Stepwise substitution of a 65-residue minibinder against ribosomal protein uL10

The target was the large ribosomal subunit protein uL10 from a Deltaproteobacteria bacterium, with this sequence: MMTRKEKMEVIKGLNEKFKKAAGVIVLDFKGIKSQDLIDIRKKFIQSGIEYRVVKNTLAKIALKDTGIARISDLLVNNNGVAISYDDVVSMAKTVIATIKDKDKDKMTLKGGMIAGGDLLDAKGIKMLSELPGKDEMRATLLSLMTQVPRQLLYVMNAAQRDLLNVLNAQKQKMETTN
The starting binder was a minibinder of 65 residues: SEEDEKELDMLITRLFVAIKQFRDYTEEEKENPGDEEIRRLRSETFRKIIRLTREIAELLKKMLQ

The two are predicted to dock like this:
Amino acid sequence: MMTRKEKMEVIKGLNEKFKKAAGVIVLDFKGIKSQDLIDIRKKFIQSGIEYRVVKNTLAKIALKDTGIARISDLLVNNNGVAISYDDVVSMAKTVIATIKDKDKDKMTLKGGMIAGGDLLDAKGIKMLSELPGKDEMRATLLSLMTQVPRQLLYVMNAAQRDLLNVLNAQKQKMETTN
Amino acid sequence: SEEDEKELDMLITRLFVAIKQFRDYTEEEKENPGDEEIRRLRSETFRKIIRLTREIAELLKKMLQ
Repeated sequence: MMTRKEKMEVIKGLNEKFKKAAGVIVLDFKGIKSQDLIDIRKKFIQSGIEYRVVKNTLAKIALKDTGIARISDLLVNNNGVAISYDDVVSMAKTVIATIKDKDKDKMTLKGGMIAGGDLLDAKGIKMLSELPGKDEMRATLLSLMTQVPRQLLYVMNAAQRDLLNVLNAQKQKMETTN
Repeated sequence: SEEDEKELDMLITRLFVAIKQFRDYTEEEKENPGDEEIRRLRSETFRKIIRLTREIAELLKKMLQ
């Protein structure tokens, strides 16, 4: 049984990690064999993902005032939390691949969150895993900046057109400055 | 700044997820006309796309200062 001081130290450590997190994914692995859990941790470490089994009461306290606080709603029963400090898409891909390698009944994806965003269910995490890498996403956004077809502007609403206008102006400034 | 670059990457990622969600809800709405929950979720996701687009524009404006 943990003392109050030990509980507060765990909460402080978790809070610091949760504040730095770019995103988290919550997993239910009830019934997974110890060897499989070790293999999962190894895969996550190799991909730069921190994986922790958390006590729900302590984790819910540690989540307060963080950009991922809403994952408290997913912390029911036994939970593992995968934490990424940089590339959330890569984390999502690794988690999905790991689930496919394991028996469906033993490991389930509860959901997750990108810091500052909304809570994502399992389908949302799958969508996240299907995104290209961040360099390709930046290239796609920049391609929209260089391709401002008149037909696209007529289809987009006013706010999307405002973004394209700002991005085109910023692209022109960058080309003349650089 | 490195912090601005990381924030930009996170905003872009959130935007692309929201776009995928919007497309998915749009297809579900076609398959289930009159489903008020799908219509609500689609509209909410569209507002997220607008908000994220504005946040990205403001950040890019600051980074080009």

The structures, contacts and outcomes described here were all computed by models; none was measured in an experiment, and whether any of these designs really binds is unknown.

The target site combined a loop around Gly116, a helical stretch from about Lys123 to Met145, and a further helical stretch from about Val155 to Lys173. In the starting model, most contacts came from the binder's first helix. Near its beginning, Glu5 and Asp9 formed salt bridges with target Arg138. Along its middle, Met10, Ile12, Phe16 and Val17 packed against nonpolar target residues, while the side chain of Arg14 hydrogen-bonded to the backbone of target Gly116. Further along, Lys20 paired with target Glu130, and Asp24 and Glu28 with target Lys123. From the binder's second helix, Lys48 paired with target Asp118. Each step below was compared with the best design so far, which changed only when a variant was predicted to be better.

The first step combined two substitutions in the first helix, Glu5Ala/Thr13Asp. The calculation strongly disfavored the pair, and the starting design was kept. Glu5 had held target Arg138 through a salt bridge and a backbone hydrogen bond, and Thr13 had lightly touched a nonpolar patch that included target Val88, Ile114, Leu128 and Met137. The variant could not be placed on the target with confidence, so it offered no new contacts to compare. A plausible reason is that one change removed a useful negative charge while the other put a charge among nonpolar side chains, but the two effects were not separated.

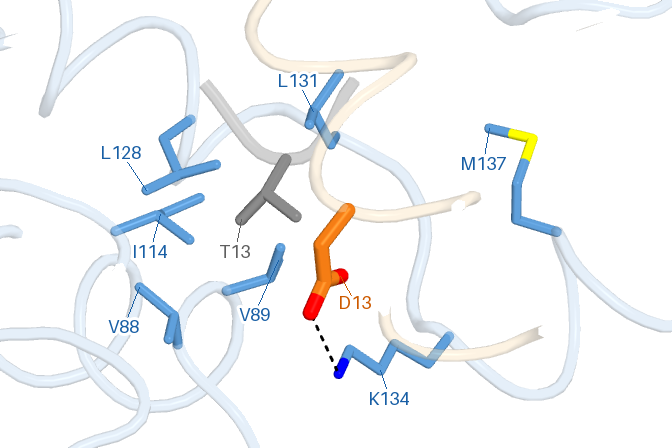
Close-up of Thr13Asp, with the old side chain in gray, the new one in orange and target residues Val88, Val89, Ile114, Leu128, Leu131, Lys134 and Met137 in blue. Dashes in these pictures mark polar contacts in a single prediction; the text goes by what most predictions agree on, which may be fewer bonds.

The second step was a single substitution, Met10Leu, in the first helix. It was predicted to bind more tightly, and Leu10 was carried forward. Met10 had packed on target Ala22 and Ala115, whereas Leu10 packed on Ala22 alone, and the whole binder shifted somewhat on the site. The contact list became shorter rather than longer, so the contacts do not explain the predicted gain.

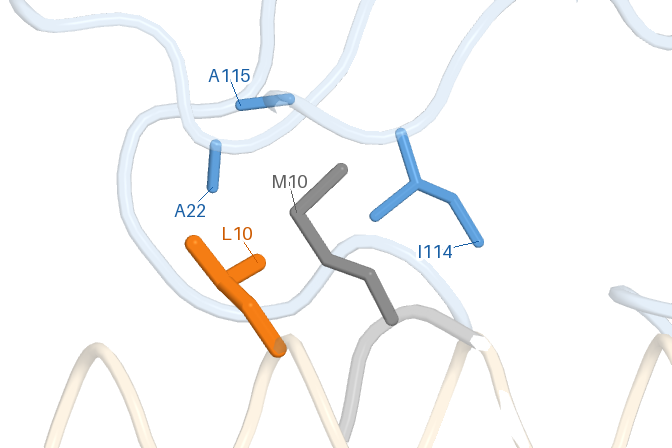
Close-up of Met10Leu beside target residues Ala22, Ile114 and Ala115.

The third step, Ile12Leu, exchanged one nonpolar side chain for another of equal size but different branching. Predicted affinity decreased, and Ile12 was retained. Ile12 had packed on target Met137 and Leu141; Leu12 kept Leu141 but rested on Arg138 instead of Met137. The loss may reflect the exchange of a nonpolar neighbor for a charged one.

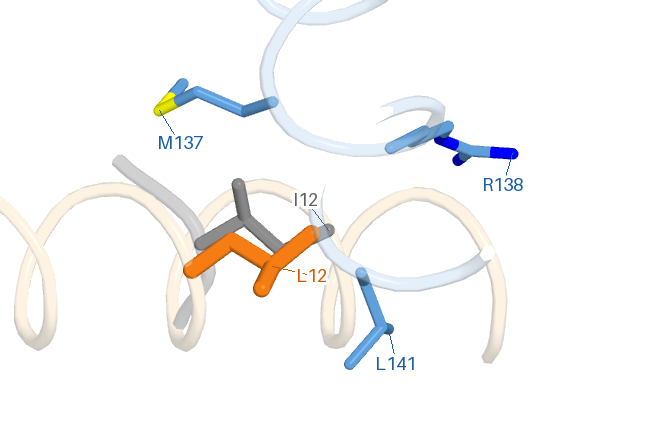
Close-up of Ile12Leu beside target residues Met137, Arg138 and Leu141.

The fourth step joined a substitution in each helix, Arg14Phe/Ile49Trp. It brought a large predicted loss, and the best design so far stayed in place. Phe14 still packed on target Ile114, Gly116 and Gly117, but it could not replace the hydrogen bond from the Arg14 side chain to the backbone of Gly116. Position 49 had no steady target contact before or after. Elsewhere, binder Asp24 lost its salt bridge with target Lys123, Lys20 lost its packing on Leu131, and Val17 moved from Leu128 to Met127; new contacts from Phe16 to Pro132 and from Leu64 to Gln170 did not compensate. Lost polar interactions are a likely contributor, though the pair does not show which substitution mattered more.

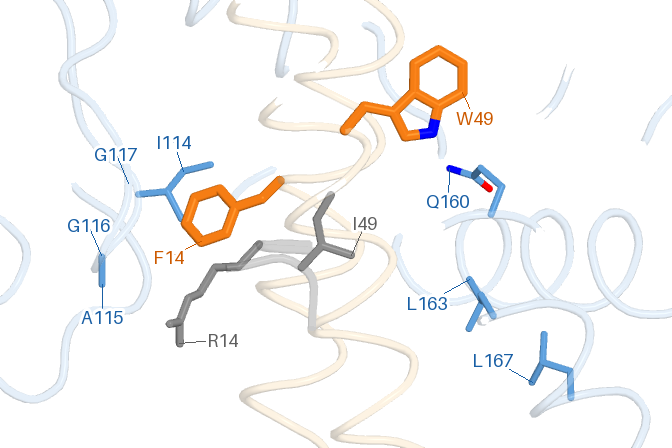
Close-up of Arg14Phe/Ile49Trp beside target residues Ile114, Ala115, Gly116, Gly117, Gln160, Leu163 and Leu167.

The fifth step, Glu5Asp, shortened an acidic side chain near the start of the first helix. The calculation found essentially no change, and Glu5 was kept. Asp5 preserved both the salt bridge with target Arg138 and the hydrogen bond from the binder's backbone to that residue. The shared negative charge probably accounts for the similar result.

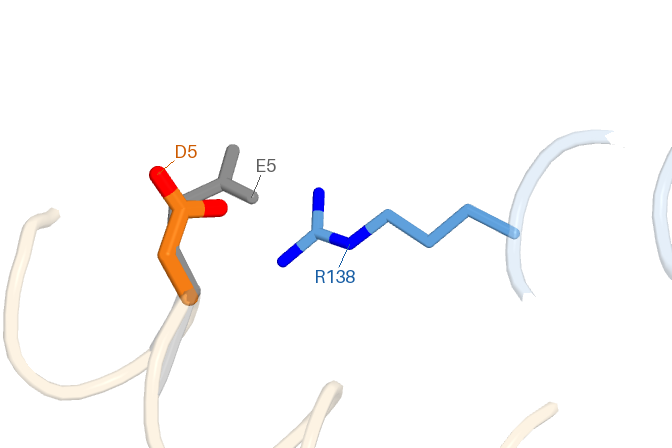
Close-up of Glu5Asp beside target residue Arg138, with the old binder laid onto the new pose.

The sixth step placed two substitutions in the first helix, Arg14Ala/Gln21Phe. Together they were predicted to weaken binding, so neither was adopted. Ala14 only grazed target Ile114, losing the glycine contacts and the hydrogen bond to the Gly116 backbone. Phe21 did the opposite, extending the packing of Gln21 on Met127 to include Lys123 and Gly124, and binder Leu10 gained contact with Ile114. The added packing evidently did not offset the losses, which may stem from the short, uncharged side chain at position 14, but Phe21 was not tested alone.

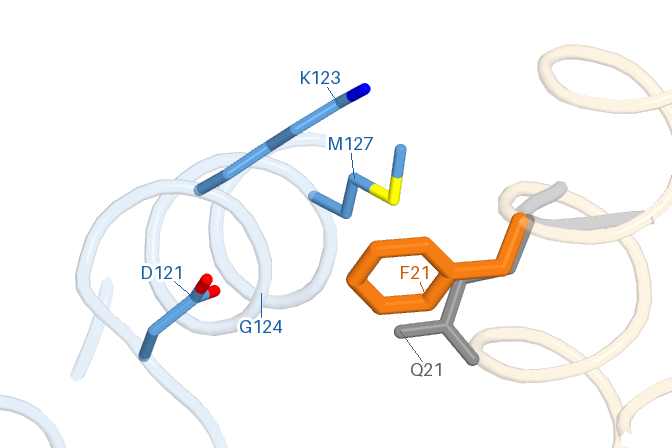
Close-up of Gln21Phe beside target residues Asp121, Lys123, Gly124 and Met127, with the old binder laid onto the new pose.

The seventh step was Gln21Asn/Phe46Tyr, one substitution in each helix. The pair was disfavored by the calculation, and the best design so far was unchanged. Asn21 made only slight contact with target Met127, where Gln21 had packed. Tyr46, by contrast, gained packing on Ala159 and Asp162 and a hydrogen bond to Asp162, where Phe46 had made no steady contact. The binder also shifted: Lys20 lost its salt bridge with target Glu130 and its packing on Leu131, while Val17 exchanged Leu128 for Met127. The new contacts at Tyr46 may have come at the expense of those in the first helix.

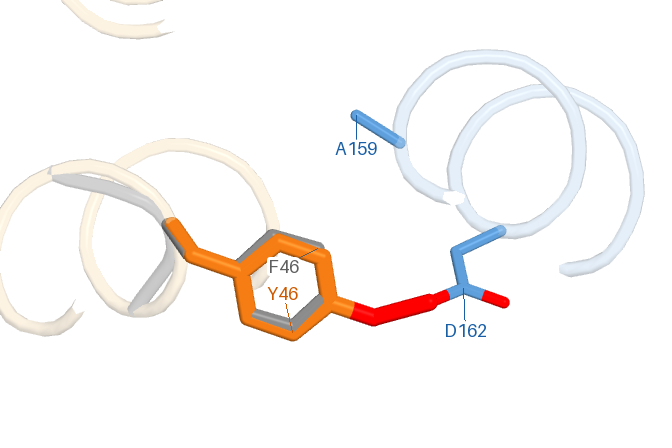
Close-up of Phe46Tyr beside target residues Ala159 and Asp162, with the old binder laid onto the new pose.

The eighth step, Val17Ser/Asp24Glu, also fell within the first helix. It gave a predicted loss and was not carried forward. Val17 had packed on target Leu128, whereas Ser17 touched Leu120 and Leu131 only lightly. Glu24 kept both the salt bridge with Lys123 and the packing on Met127 that Asp24 had made. The pose shifted, and binder Lys20 lost its packing on Leu131. The small, polar serine is the likelier source of the loss, since its surroundings are nonpolar, although the substitutions were not tested separately.

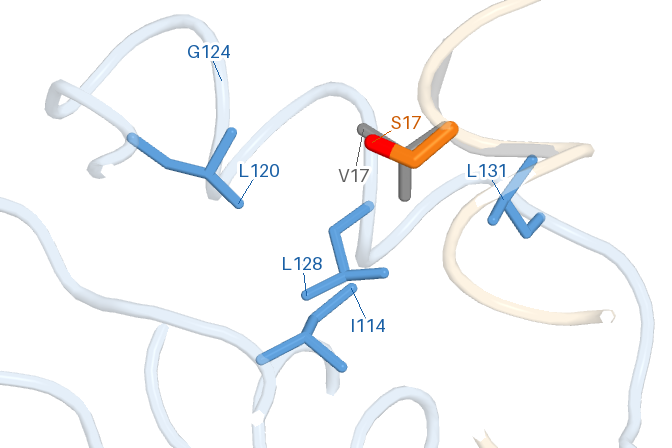
Close-up of Val17Ser beside target residues Ile114, Leu120, Gly124, Leu128 and Leu131.

The ninth step replaced an aromatic side chain in the first helix with a smaller aliphatic one, Phe16Ile. Binding was predicted to be weaker, and Phe16 remained. Ile16 did not lack contacts of its own: it kept target Leu131 and Met137 and exchanged Thr140 for Leu141 and Leu144. The losses lay beside it, where Val17 came away from Leu128, Lys20 lost its salt bridge with Glu130, and Asp24 no longer packed on Met127. The smaller side chain may have let the helix settle in a way that cost its neighbors their contacts.

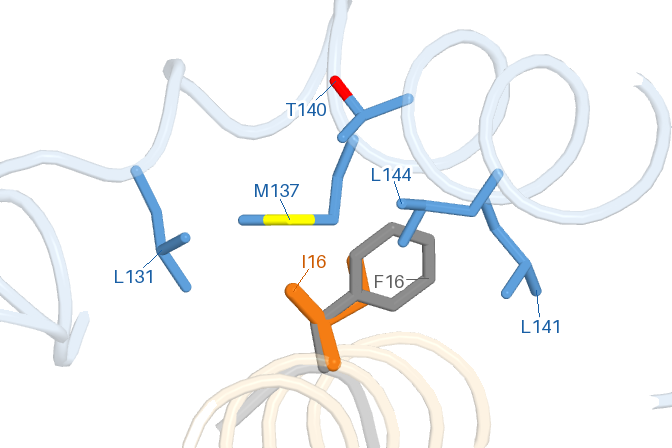
Close-up of Phe16Ile beside target residues Leu131, Met137, Thr140, Leu141 and Leu144, with the old binder laid onto the new pose.

The tenth step changed both helices, with Leu15Tyr/Leu60Met. The calculation favored the pair, and both substitutions entered the best design so far. Tyr15 touched target Leu141 and Met145 lightly, compared with Leu141 alone for Leu15. In the second helix, Leu60 had made no steady contact, but Met60 packed on Val166 and Leu167, and nearby Leu64 gained packing on Gln170. The wider nonpolar contact from the second helix is a reasonable explanation, but the share owed to each substitution is unknown.

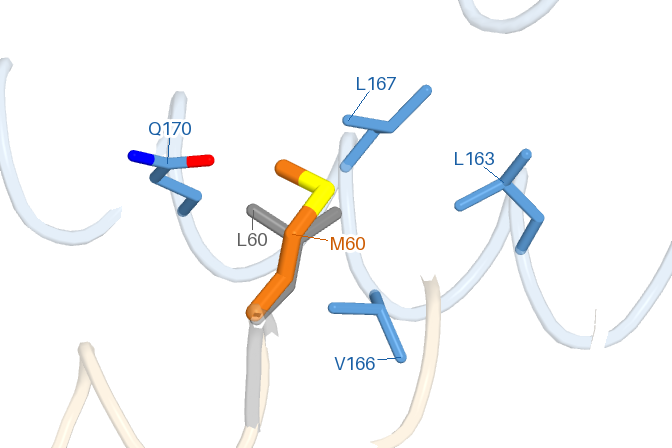
Close-up of Leu60Met beside target residues Leu163, Val166, Leu167 and Gln170, with the old binder laid onto the new pose.

The eleventh step, Val17Lys, put a long, charged side chain in the middle of the first helix. Predicted affinity decreased sharply, and Val17 was retained. Lys17 packed on target Leu120 and Met127 but gave up Leu128. Two polar contacts appeared elsewhere, from binder Lys6 to the backbone of target Lys20 and from binder Asp9 to target Lys134. Against these, binder Asp24 lost both its salt bridge with Lys123 and its packing on Met127. A positive charge among nonpolar target residues probably carried a cost that the new contacts did not repay.

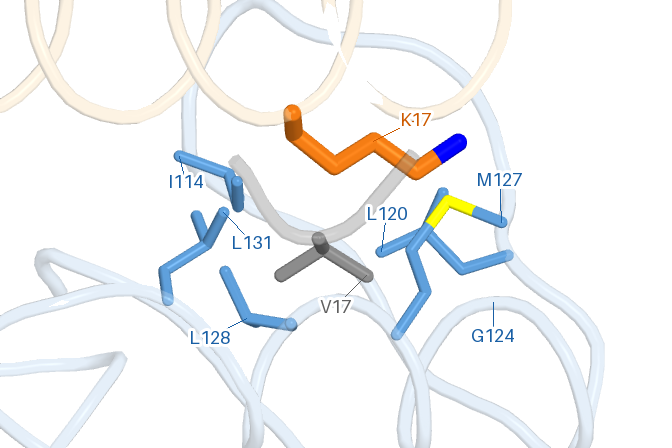
Close-up of Val17Lys beside target residues Ile114, Leu120, Gly124, Met127, Leu128 and Leu131.

The twelfth step was Thr13Ala/Phe46Glu, again with one substitution per helix. It was predicted to strengthen binding, and both substitutions were carried forward. Ala13 still lightly touched target Val88, Ile114, Leu128 and Leu131, and Glu46 made slight contact with Val155, where Phe46 had made no steady contact. Nearby, Leu10 gained packing on Val88 and Tyr15 on Met145. A small nonpolar residue seems well suited to the patch facing position 13, but the pair does not isolate its effect from that of Glu46.

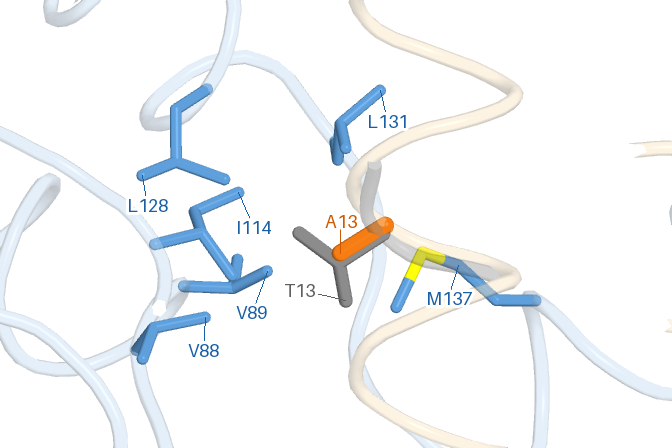
Close-up of Thr13Ala beside target residues Val88, Val89, Ile114, Leu128, Leu131 and Met137.

The thirteenth step, Lys20Ile, removed a charge from the first helix. The result was a large predicted loss, and Lys20 stayed. Lys20 had packed on target Met127 and Leu131 while forming a salt bridge with Glu130; Ile20 kept only Met127, and Asp24 lost its own packing on that methionine. The missing positive charge opposite Glu130 is the most direct explanation.

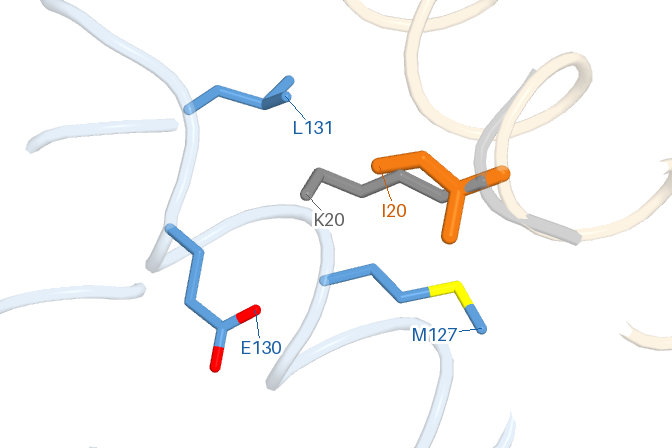
Close-up of Lys20Ile beside target residues Met127, Glu130 and Leu131.

The fourteenth step combined Arg14Gln in the first helix with Met60Ala in the second. This double substitution was predicted to bind more weakly, and it was set aside. Gln14 kept target Ile114 but lost Gly117 and the hydrogen bond to the Gly116 backbone. Ala60 kept Val166 but lost Leu167. Val17 gained Met127, while Thr53, Lys61 and Leu64 lost packing on Ala159, Val166 and Ala169, respectively. Shorter side chains at both positions may have contributed, in proportions that cannot be assigned.

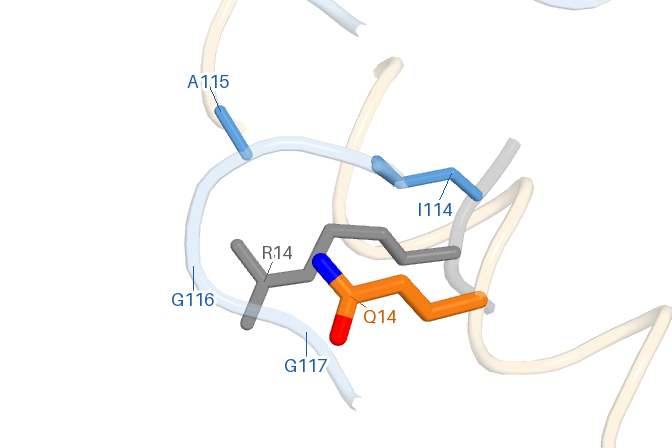
Close-up of Arg14Gln beside target residues Ile114, Ala115, Gly116 and Gly117.

The fifteenth step returned to Ile12Leu, now in the updated design. Predicted affinity was essentially unchanged, and Ile12 was kept. This time Leu12 packed on both target Met137 and Leu141, just as Ile12 did. The preserved contacts fit the neutral result and suggest that the earlier loss depended on the surrounding design.

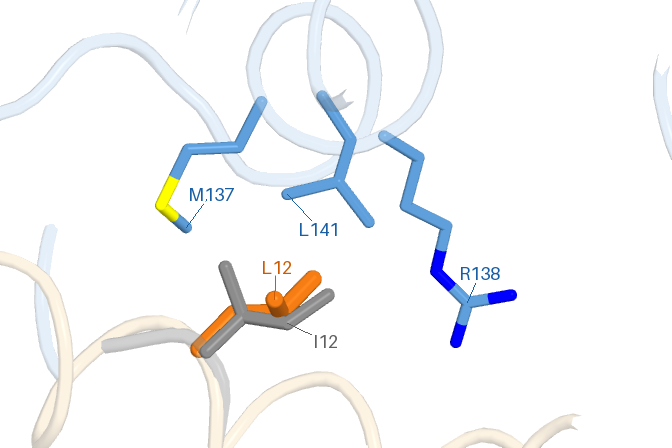
Close-up of Ile12Leu in the updated design, beside target residues Met137, Arg138 and Leu141.

The sixteenth step, Thr53Arg/Met60Ala, changed two positions in the second helix. The calculation disfavored it, and the best design so far stood. Thr53 had packed on target Ala159 and Leu163, but Arg53 made no steady contact. Ala60 moved from Val166 and Leu167 to Asp162 and Leu163. As the pose shifted, Met63 and Leu64 gained contacts, but Glu5 lost both of its links to Arg138, and Tyr15 lost Met145. The bulky, charged arginine may have fitted poorly where threonine had packed, though Met60Ala could also have contributed.

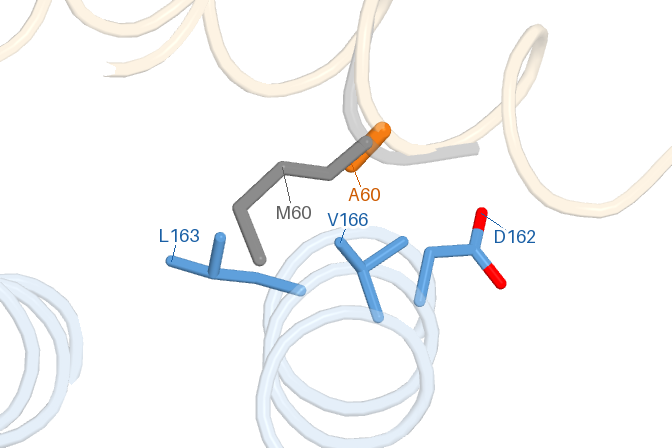
Close-up of Met60Ala beside target residues Asp162, Leu163 and Val166, with the old binder laid onto the new pose.

The best design overall was therefore the one reached at the twelfth step, which carried Met10Leu, Thr13Ala, Leu15Tyr, Phe46Glu and Leu60Met. It was predicted to bind far more tightly than the starting design, and its modelled interface was confident. The first helix kept its main contacts, and the second now packed along the target's 155–173 region through Ile49, Ile50, Thr53, Ile56, Ala57, Met60, Lys61 and Leu64.
Final binder sequence: SEEDEKELDLLIARYFVAIKQFRDYTEEEKENPGDEEIRRLRSETERKIIRLTREIAELMKKMLQ

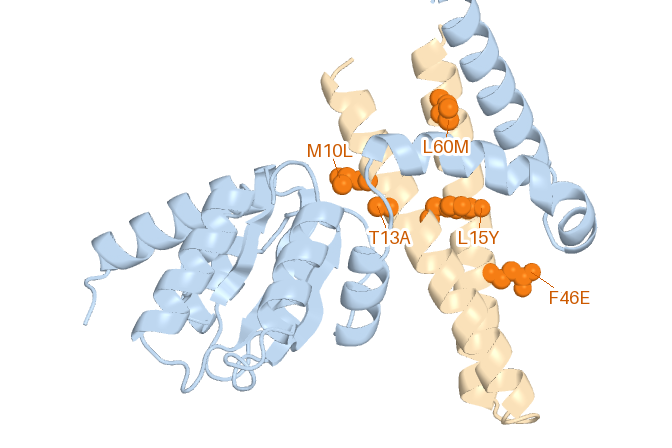
The whole final complex, with the target in pale blue, the binder in pale orange and the side chains that differ from the start shown as orange spheres.

Taken together, the predictions favor a binder that pairs charges at the edges of this site and keeps nonpolar side chains between them. An acidic residue at position 5 suits target Arg138, and glutamate and aspartate served equally well there. Lys20 suits Glu130 while also packing on nonpolar neighbors; isoleucine was strongly disfavored in its place. An acidic residue at position 24 can pair with Lys123. Arg14 combines packing near Ile114 with a hydrogen bond to the Gly116 backbone, and every variant that replaced it was predicted to be weaker, though always alongside a second substitution.

Between these charges, position 17 favors a nonpolar side chain such as valine, position 16 favors phenylalanine over isoleucine, and position 12 accepts isoleucine or, in the later design, leucine. Leucine was favored at position 10. Position 13 appears to suit a small nonpolar residue and to tolerate a negative charge poorly, although both of its substitutions were tested in pairs. On the second helix, the predictions lean toward threonine at position 53 and methionine at position 60, again with the doubt that comes from paired changes. The main things to avoid are charge within the nonpolar stretch, loss of the charged partners of Arg138 and Glu130, and new contacts that pull the first helix out of place.